# Substitutions in a nanobody against a putative methyltransferase

A site made of a helix, neighbouring strands and the end of a protein chain poses a mixed chemical problem. Its charged and polar groups need partners to replace the water they lose on binding, while its nonpolar surfaces need close packing. Here such a site lay on a putative S-adenosyl-L-methionine-dependent methyltransferase from Enterobacterales, and the binder was a nanobody, a single antibody domain with three binding loops (CDR1 to CDR3).

Target sequence: MLEWVADPQALLQTLWSILCPGGALSLMFYNANGLLMRNVLVGNFGYVQQGMYKKKRRTLSPDFPRDPQQVYGWLEAMGWQIAGKTGIRVFHDYLRDKQKQHDCFDALTELETRYCRQEPWISLGRYIHVTAHKPQSKDNL

Starting nanobody: QLQLVESGGGLVQAGGSMRLSCAASRNIRPYRMGWHRQAPGKQRELVAKIGEYSTWYADSVKGRFTISRDNTKNTVYLQMNSLKVEDTAVYYCAARSYENGRLYWGQGTQVTVSS

The two are predicted to dock like this:
């Protein structure tokens, strides 16, 4: 979702202001780390060296990959308490043999489920899903 | 149970610098760490906080104070530069658990800024 938004901090600040104390946020963003890894693995070095900017809006890829550390920093700085992180497709997109995505679906799904909530695999997901909540009390810490 | 011990306070001339340290009895990564201060006759106020991904500063100290942490030493620091008489207060280290929200306090250290 954040990957389609030009000003993600403004969106997150708006969500902060309208959500009740104790309320929960669920968000997902296109992971810049995953984008970098996939392009390096296929030899698209120039694209990576140029900062991975989309030059044409006709592509099916999201417009705004996000650095996870920056997203977590925005949430934390605004006061959100991050409750969980899950990598989405932390292995799937890196398979050299794409037929195994289908042929070995159950085994791949088991591995995805096993590792999707632990680092370093979260940071390699195609997307990262984050849950956070607004604190019940405003003690500012 | 987390224990916090502040050090580094004392007397300093206006315009001077001082560094406060807060030693924790265990790993500080599961906690959001902060410094509060309480001046005579005033309410305790949050001065700075540091989490895993960000820092925050009160407007009254922004640009002059820097919070930092060393996870290998389980220690949080407050570097205070360009000190003013108004910064005179007891400074408290605080920690809030991400897991259960429990808040822990140190005993405080006096900082006195003379003109």
């Amino acid at each position: 979702m954040l990957e389609w938004v030009a000003d993600p901090q403004a969106l997150l600040q708006t969500l902060w202001s309208i959500l009740c104390p104790g309320g929960a946020l669920s968000l997902m963003f296109y992971n810049a780390n995953g984008l970098l890894m996939r392009n390096v693995l296929v030899g698209n070095f120039g694209y990576v060296q140029q900062g991975m900017y989309k030059k044409k809006r006709r592509t099916l890829s999201p417009d705004f990959p996000r650095d996870p550390q920056q997203v977590y920093g925005w949430l934390e700085a605004m006061g959100w308490q991050i409750a969980g992180k899950t990598g989405i497709r932390v292995f799937h997109d890196y398979l050299r043999d794409k037929q195994k995505q289908h042929d070995c679906f159950d085994a791949l799904t088991e591995l995805e489920t096993r590792y999707c909530r632990q680092e370093p695999w979260i940071s390699l997901g195609r997307y990262i899903h984050v849950t956070a909540h607004k604190p019940q009390s405003k003690d500012n810490l | 149970q987390l224990q916090l011990v502040e050090s580094g306070g004392g007397l300093v001339q206006a315009g001077g610098s001082m560094r406060l340290s807060c030693a924790a009895s265990r790993n500080i990564r599961p906690y959001r760490m902060g410094w509060h201060r309480q001046a005579p006759g005033k309410q305790r106020e949050l001065v700075a906080k540091i989490g895993e991904y960000s820092t925050w500063y009160a407007d009254s100290v922004k640009g002059r104070f820097t919070i930092s942490r060393d996870n290998t030493k389980n220690t949080v620091y407050l570097q205070m530069n360009s000190l003013k008489v108004e910064d005179t207060a007891v400074y408290y280290c605080a920690a809030r658990s991400y897991e259960n929200g429990r808040l822990y306090w140190g005993q405080g250290t006096q900082v006195t800024v003379s003109s």

Every structure and effect described here came from computed predictions of the interface, with nothing measured. Residues are numbered sequentially along each chain, without an antibody numbering scheme. Each design was made from the running best, initially the starting nanobody, and compared with it.

## Glycine 51 to proline

Binder Gly51, in CDR2, only grazed target Glu76. With proline introduced, predicted affinity fell, and the substitution was dropped. The complex could not be modelled reliably, but proline restricts the backbone and may have disturbed a loop shape that glycine allowed.

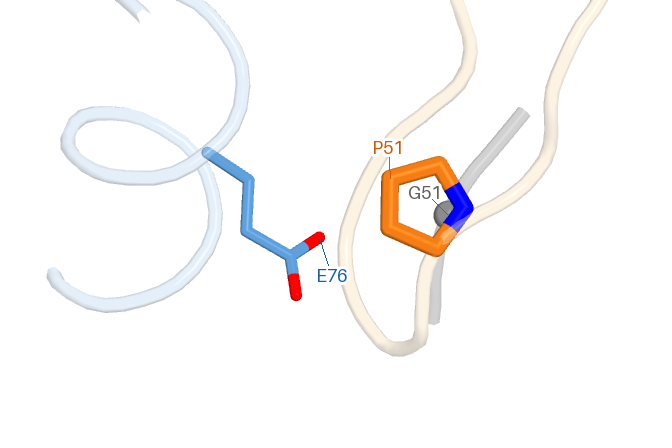
Binder glycine 51 to proline beside target Glu76, with the old residue in gray, the new in orange and the target in blue. These views use one predicted model apiece and draw its polar contacts as dashes; a bond that most other predictions lack is treated as absent in the text.

## Glycine 51 to serine

Serine placed a small polar side chain at the same position, on the fringe of target Glu76. Checked in silico, it looked like a downgrade, so glycine stayed. No dependable binding geometry emerged. The loop may have needed glycine's backbone freedom or lacked room for a side chain.

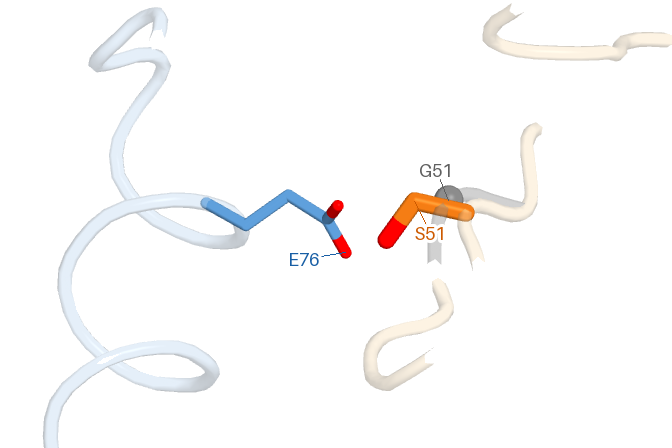
Binder glycine 51 to serine, laid onto the earlier design's pose beside target Glu76.

## Tyrosine 53 to phenylalanine

Binder Tyr53, in CDR2, lay against target Gln69, Tyr72, Glu76 and Ile82. It also hydrogen-bonded to target Lys85 and, through its backbone, to Glu76. When phenylalanine replaced it, predicted binding suffered, and the design was set aside.

The new contacts were uncertain. Because phenylalanine lacks only tyrosine's hydroxyl, the result suggested that this group mattered, perhaps through the bond to Lys85.

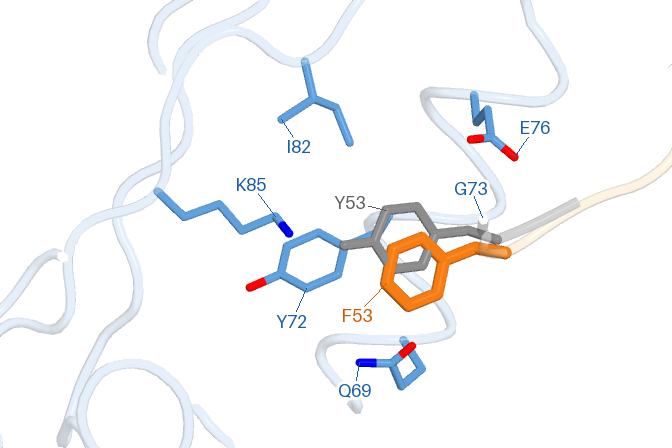
Binder tyrosine 53 to phenylalanine, laid onto the earlier pose among target Gln69, Tyr72, Glu76, Ile82 and Lys85.

## Tyrosine 53 to histidine

Histidine put a smaller, polar ring where binder Tyr53 had met the target helix and Lys85. In its presence, modelled binding appeared diminished, and tyrosine was retained. The nanobody could not be placed with confidence. Histidine can form hydrogen bonds, but it probably lacked tyrosine's reach and packing surface.

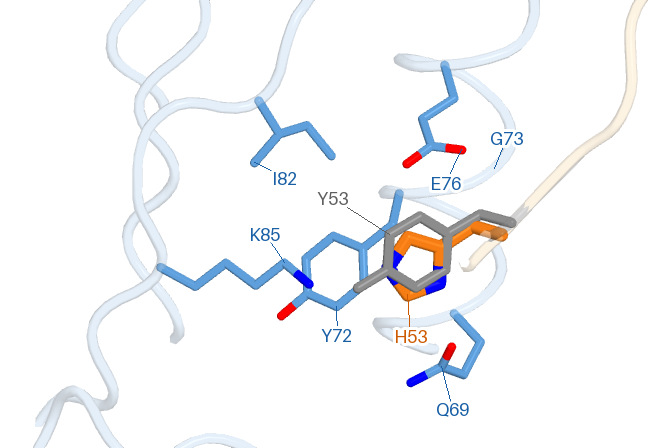
Binder tyrosine 53 to histidine among target Gln69, Tyr72, Glu76, Ile82 and Lys85.

## Serine 54 to phenylalanine

Binder Ser54, in CDR2, rested against target Gly73 and Ala77 and hydrogen-bonded to Glu76 through both backbone and side chain. Phenylalanine weakened predicted binding and was not kept. With no trustworthy structure, the likely explanation was that a bulky ring crowded the helix while giving up serine's hydroxyl.

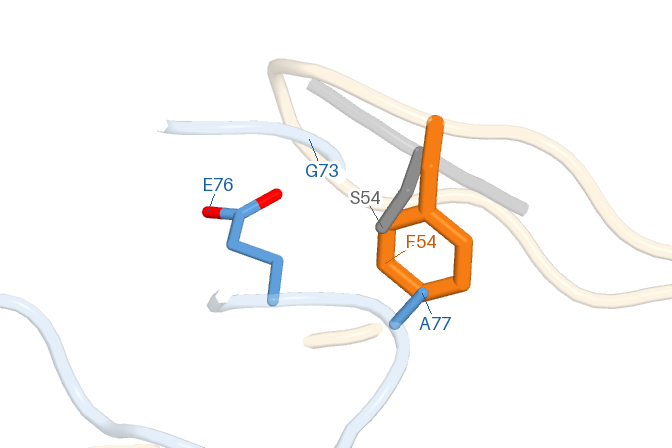
Binder serine 54 to phenylalanine beside target Gly73, Glu76 and Ala77.

## Tyrosine 53 to glycine

Glycine removed the whole side chain with which binder Tyr53 had reached the target helix, Ile82 and Lys85. With this substitution, computed affinity fell, and the starting nanobody remained the running best. The binding arrangement was unresolved, though lost packing, a lost hydroxyl and a floppier loop could all have contributed.

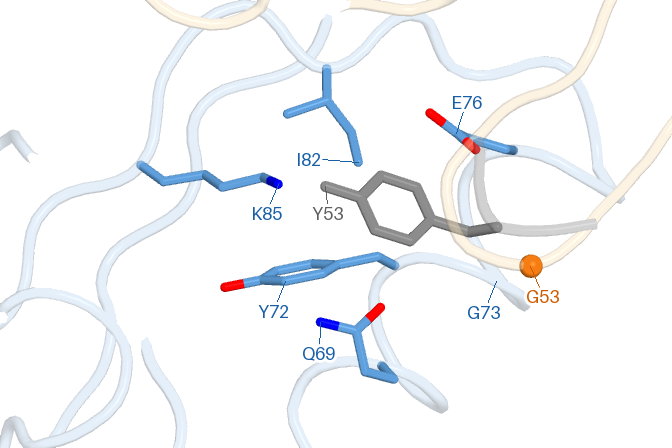
Binder tyrosine 53 to glycine among target Gln69, Tyr72, Glu76, Ile82 and Lys85.

## Glutamate 52 to arginine

Arginine reversed the charge of binder Glu52, a CDR2 residue whose backbone hydrogen-bonded to target Glu76. In silico, this looked like an upgrade, and the design became the running best.

Arg52 kept the backbone bond and added no contact of its own. Elsewhere, binder Arg32 gained packing against target Glu76 and hydrogen bonds to Gln81 and the backbone of Leu141. Binder Tyr53 lost contact with target Ile82, as did binder Ser54 with target Ala77. Replacing a negative charge near Glu76 may have relieved repulsion and let the interface settle differently.

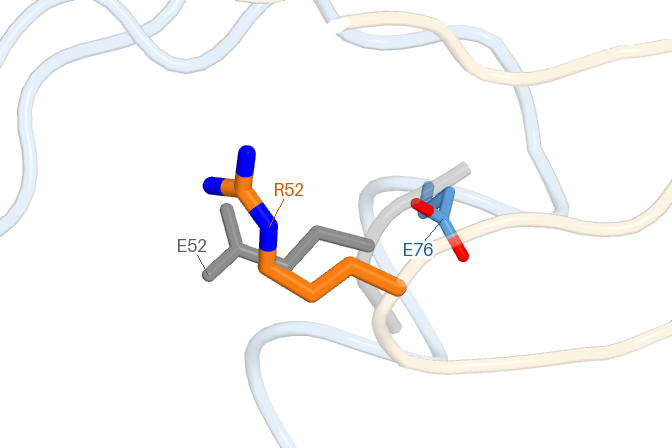
Binder glutamate 52 to arginine beside target Glu76.

## Tryptophan 56 to tyrosine

With Arg52 carried forward, tyrosine replaced binder Trp56, a CDR2 residue that just brushed target Ala77. Predicted binding was essentially unaffected, and tryptophan stayed. Tyr56 made the same glancing contact, suggesting that either aromatic ring could serve there.

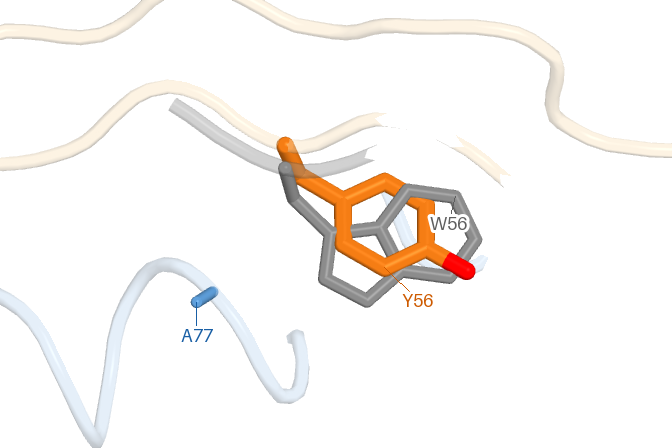
Binder tryptophan 56 to tyrosine beside target Ala77.

## Tyrosine 53 to valine

In the running best, binder Tyr53 still lay against target Gln69, Tyr72 and Glu76, with its hydrogen bonds to Glu76 and Lys85 intact. With valine present instead, modelled binding appeared greatly diminished, and the design was discarded.

No reliable contacts could be read. A short, branched side chain presumably supplied neither the ring's surface nor the hydroxyl's reach, a combination that phenylalanine, histidine and glycine had also lacked.

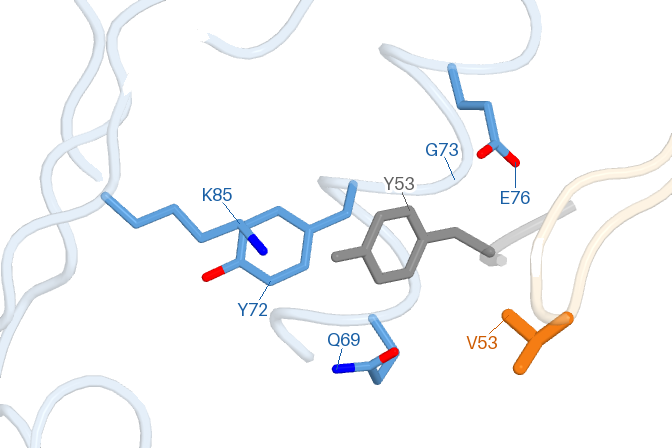
Binder tyrosine 53 to valine, laid onto the earlier pose among target Gln69, Tyr72, Glu76 and Lys85.

## Arginine 96 to methionine

Binder Arg96, in CDR3, engaged the target's tail. It formed a salt bridge with Asp139, hydrogen-bonded to Ser137 and the backbone of Leu141, and pressed against Pro135 and Leu141. Methionine sharply weakened predicted binding, so arginine was retained.

The variant had no well-defined placement. Methionine is long and flexible but uncharged, so the loss of arginine's polar interactions was a plausible cause.

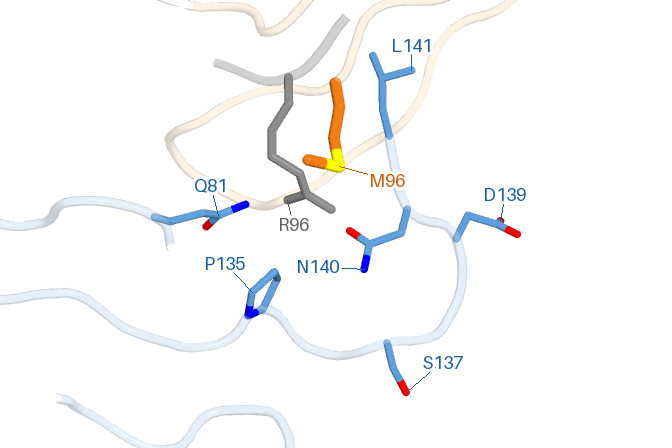
Binder arginine 96 to methionine among target Gln81, Pro135, Ser137, Asp139, Asn140 and Leu141.

## Serine 97 to arginine

Binder Ser97, in CDR3, hydrogen-bonded through its backbone to target Gln81. With arginine introduced, predicted affinity fell steeply, and serine stayed. The complex was too uncertain to interpret, and the old backbone contact did not explain the loss. The much larger side chain may have altered the shape of CDR3.

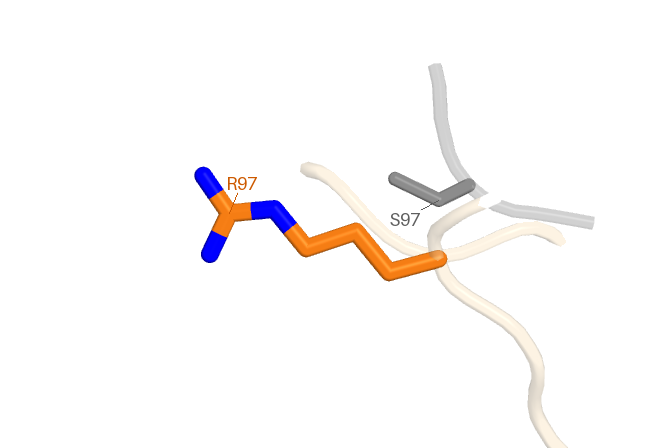
Binder serine 97 to arginine, with no target residue close enough to be drawn.

## Serine 54 to glutamine

Glutamine put a longer polar side chain where binder Ser54 had touched target Gly73 and hydrogen-bonded to Glu76. By computation it looked like a large downgrade, and it was dropped.

Again no dependable structure emerged. Since both a polar and an aromatic replacement had fared worse, the position probably required a small residue, with serine's hydroxyl well placed for Glu76.

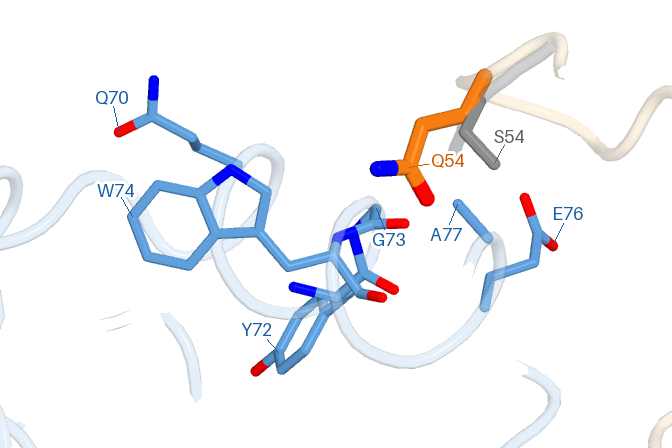
Binder serine 54 to glutamine, laid onto the earlier pose beside target Gln70, Tyr72, Gly73, Trp74, Glu76 and Ala77.

## Arginine 32 to leucine

Binder Arg32, in CDR1, lay against target Glu76 and Leu141 and hydrogen-bonded to Gln81 and the backbone of Leu141. When leucine replaced it, predicted binding improved. This design, carrying both Leu32 and Arg52, became the running best.

Leu32 kept the packing without the hydrogen bonds. Binder Ala94 and Leu103 now also met target Leu141, and binder His36 shifted its hydrogen bond from the backbone of target Asp139 to that of Asn140. Binder Lys49 lost its bond to the Asn140 backbone, and binder Arg52 its backbone bond to target Glu76. A more nonpolar enclosure around Leu141 may have outweighed these losses, since exposed hydrogen bonds compete with water and often contribute little.

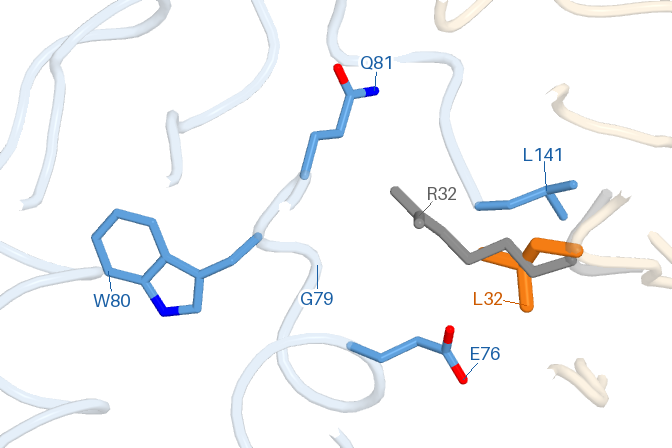
Binder arginine 32 to leucine among target Glu76, Gly79, Trp80, Gln81 and Leu141.

## Alanine 95 to isoleucine

Isoleucine added nonpolar bulk at binder Ala95, a CDR3 residue in marginal contact with target Leu141. In its presence, modelled binding appeared much diminished, and alanine was kept.

Ile95 still only skimmed Leu141. Hydrogen bonds appeared from the backbone of binder Arg52 to target Glu76, and from binder Arg96 and Tyr98 to the backbones of target Asp139 and Ile82, respectively. However, binder Ala94 no longer packed against Leu141, and binder Lys49 lost both its bond to the Glu76 backbone and its packing against target Ala77. The added bulk probably shifted its neighbours into a poorer fit.

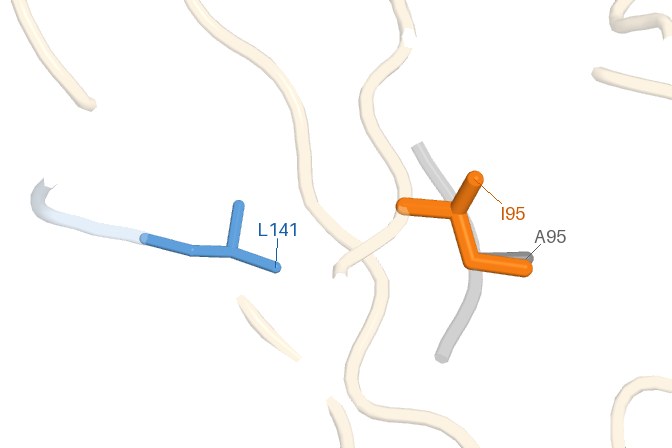
Binder alanine 95 to isoleucine beside target Leu141.

## Glycine 51 to valine

Valine put a branched side chain at binder Gly51, which still scarcely reached target Glu76. It greatly weakened predicted binding, leaving the running best unchanged. No reliable placement was found. As with proline and serine, tight space or a backbone shape suited to glycine was the likely reason.

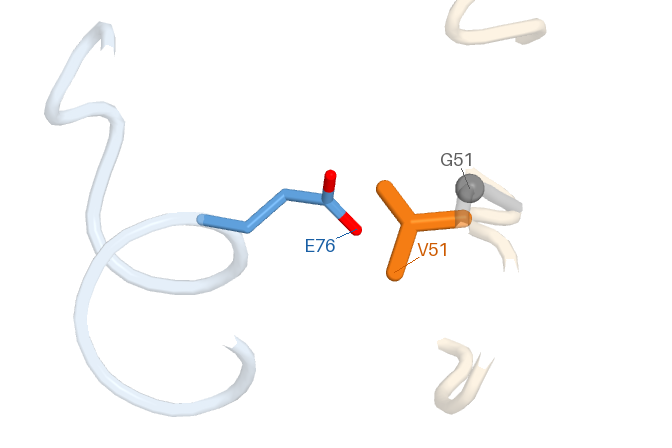
Binder glycine 51 to valine, laid onto the earlier pose beside target Glu76.

## The resulting nanobody

The best design overall combined glutamate 52 to arginine with arginine 32 to leucine. It was predicted to bind far better than the starting nanobody, although its interface was modelled with only moderate confidence.

Final sequence: QLQLVESGGGLVQAGGSMRLSCAASRNIRPYLMGWHRQAPGKQRELVAKIGRYSTWYADSVKGRFTISRDNTKNTVYLQMNSLKVEDTAVYYCAARSYENGRLYWGQGTQVTVSS

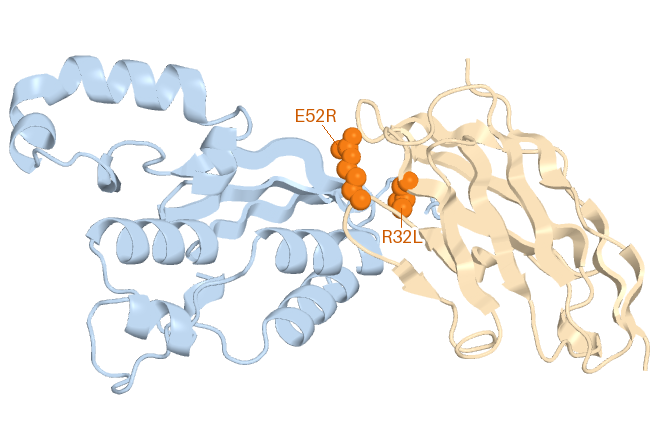
The whole final complex, with the target pale blue, the binder pale orange and the substituted binder side chains Leu32 and Arg52 as orange spheres.

## What this target wants from a binder

At the target helix, the predictions favored a closely fitted CDR2. Binder Tyr53 supplied a ring for packing and a hydrogen bond to target Lys85, while the small binder Ser54 bonded to target Glu76, as did Tyr98 of CDR3. Glycine was preferred at binder position 51 and arginine over glutamate at 52, whereas 56 accepted tryptophan or tyrosine.

At the target's tail, they favored nonpolar packing around Leu141 from binder Leu32, Ala94 and Leu103. Binder framework residues His36, Arg44 and Trp105 also met the tail, and binder Lys49 bridged tail and helix, though none of these four was varied. Arginine was preferred to methionine at binder position 96, but its role shifted: in the final design it packed against target Gln81 and Leu141, while Arg44 formed the salt bridge to target Asp139.

The predictions argued against replacing binder Tyr53, swapping Arg96 for a nonpolar residue, or enlarging the small binder residues at 51, 54, 95 and 97, even where these made little contact with the target.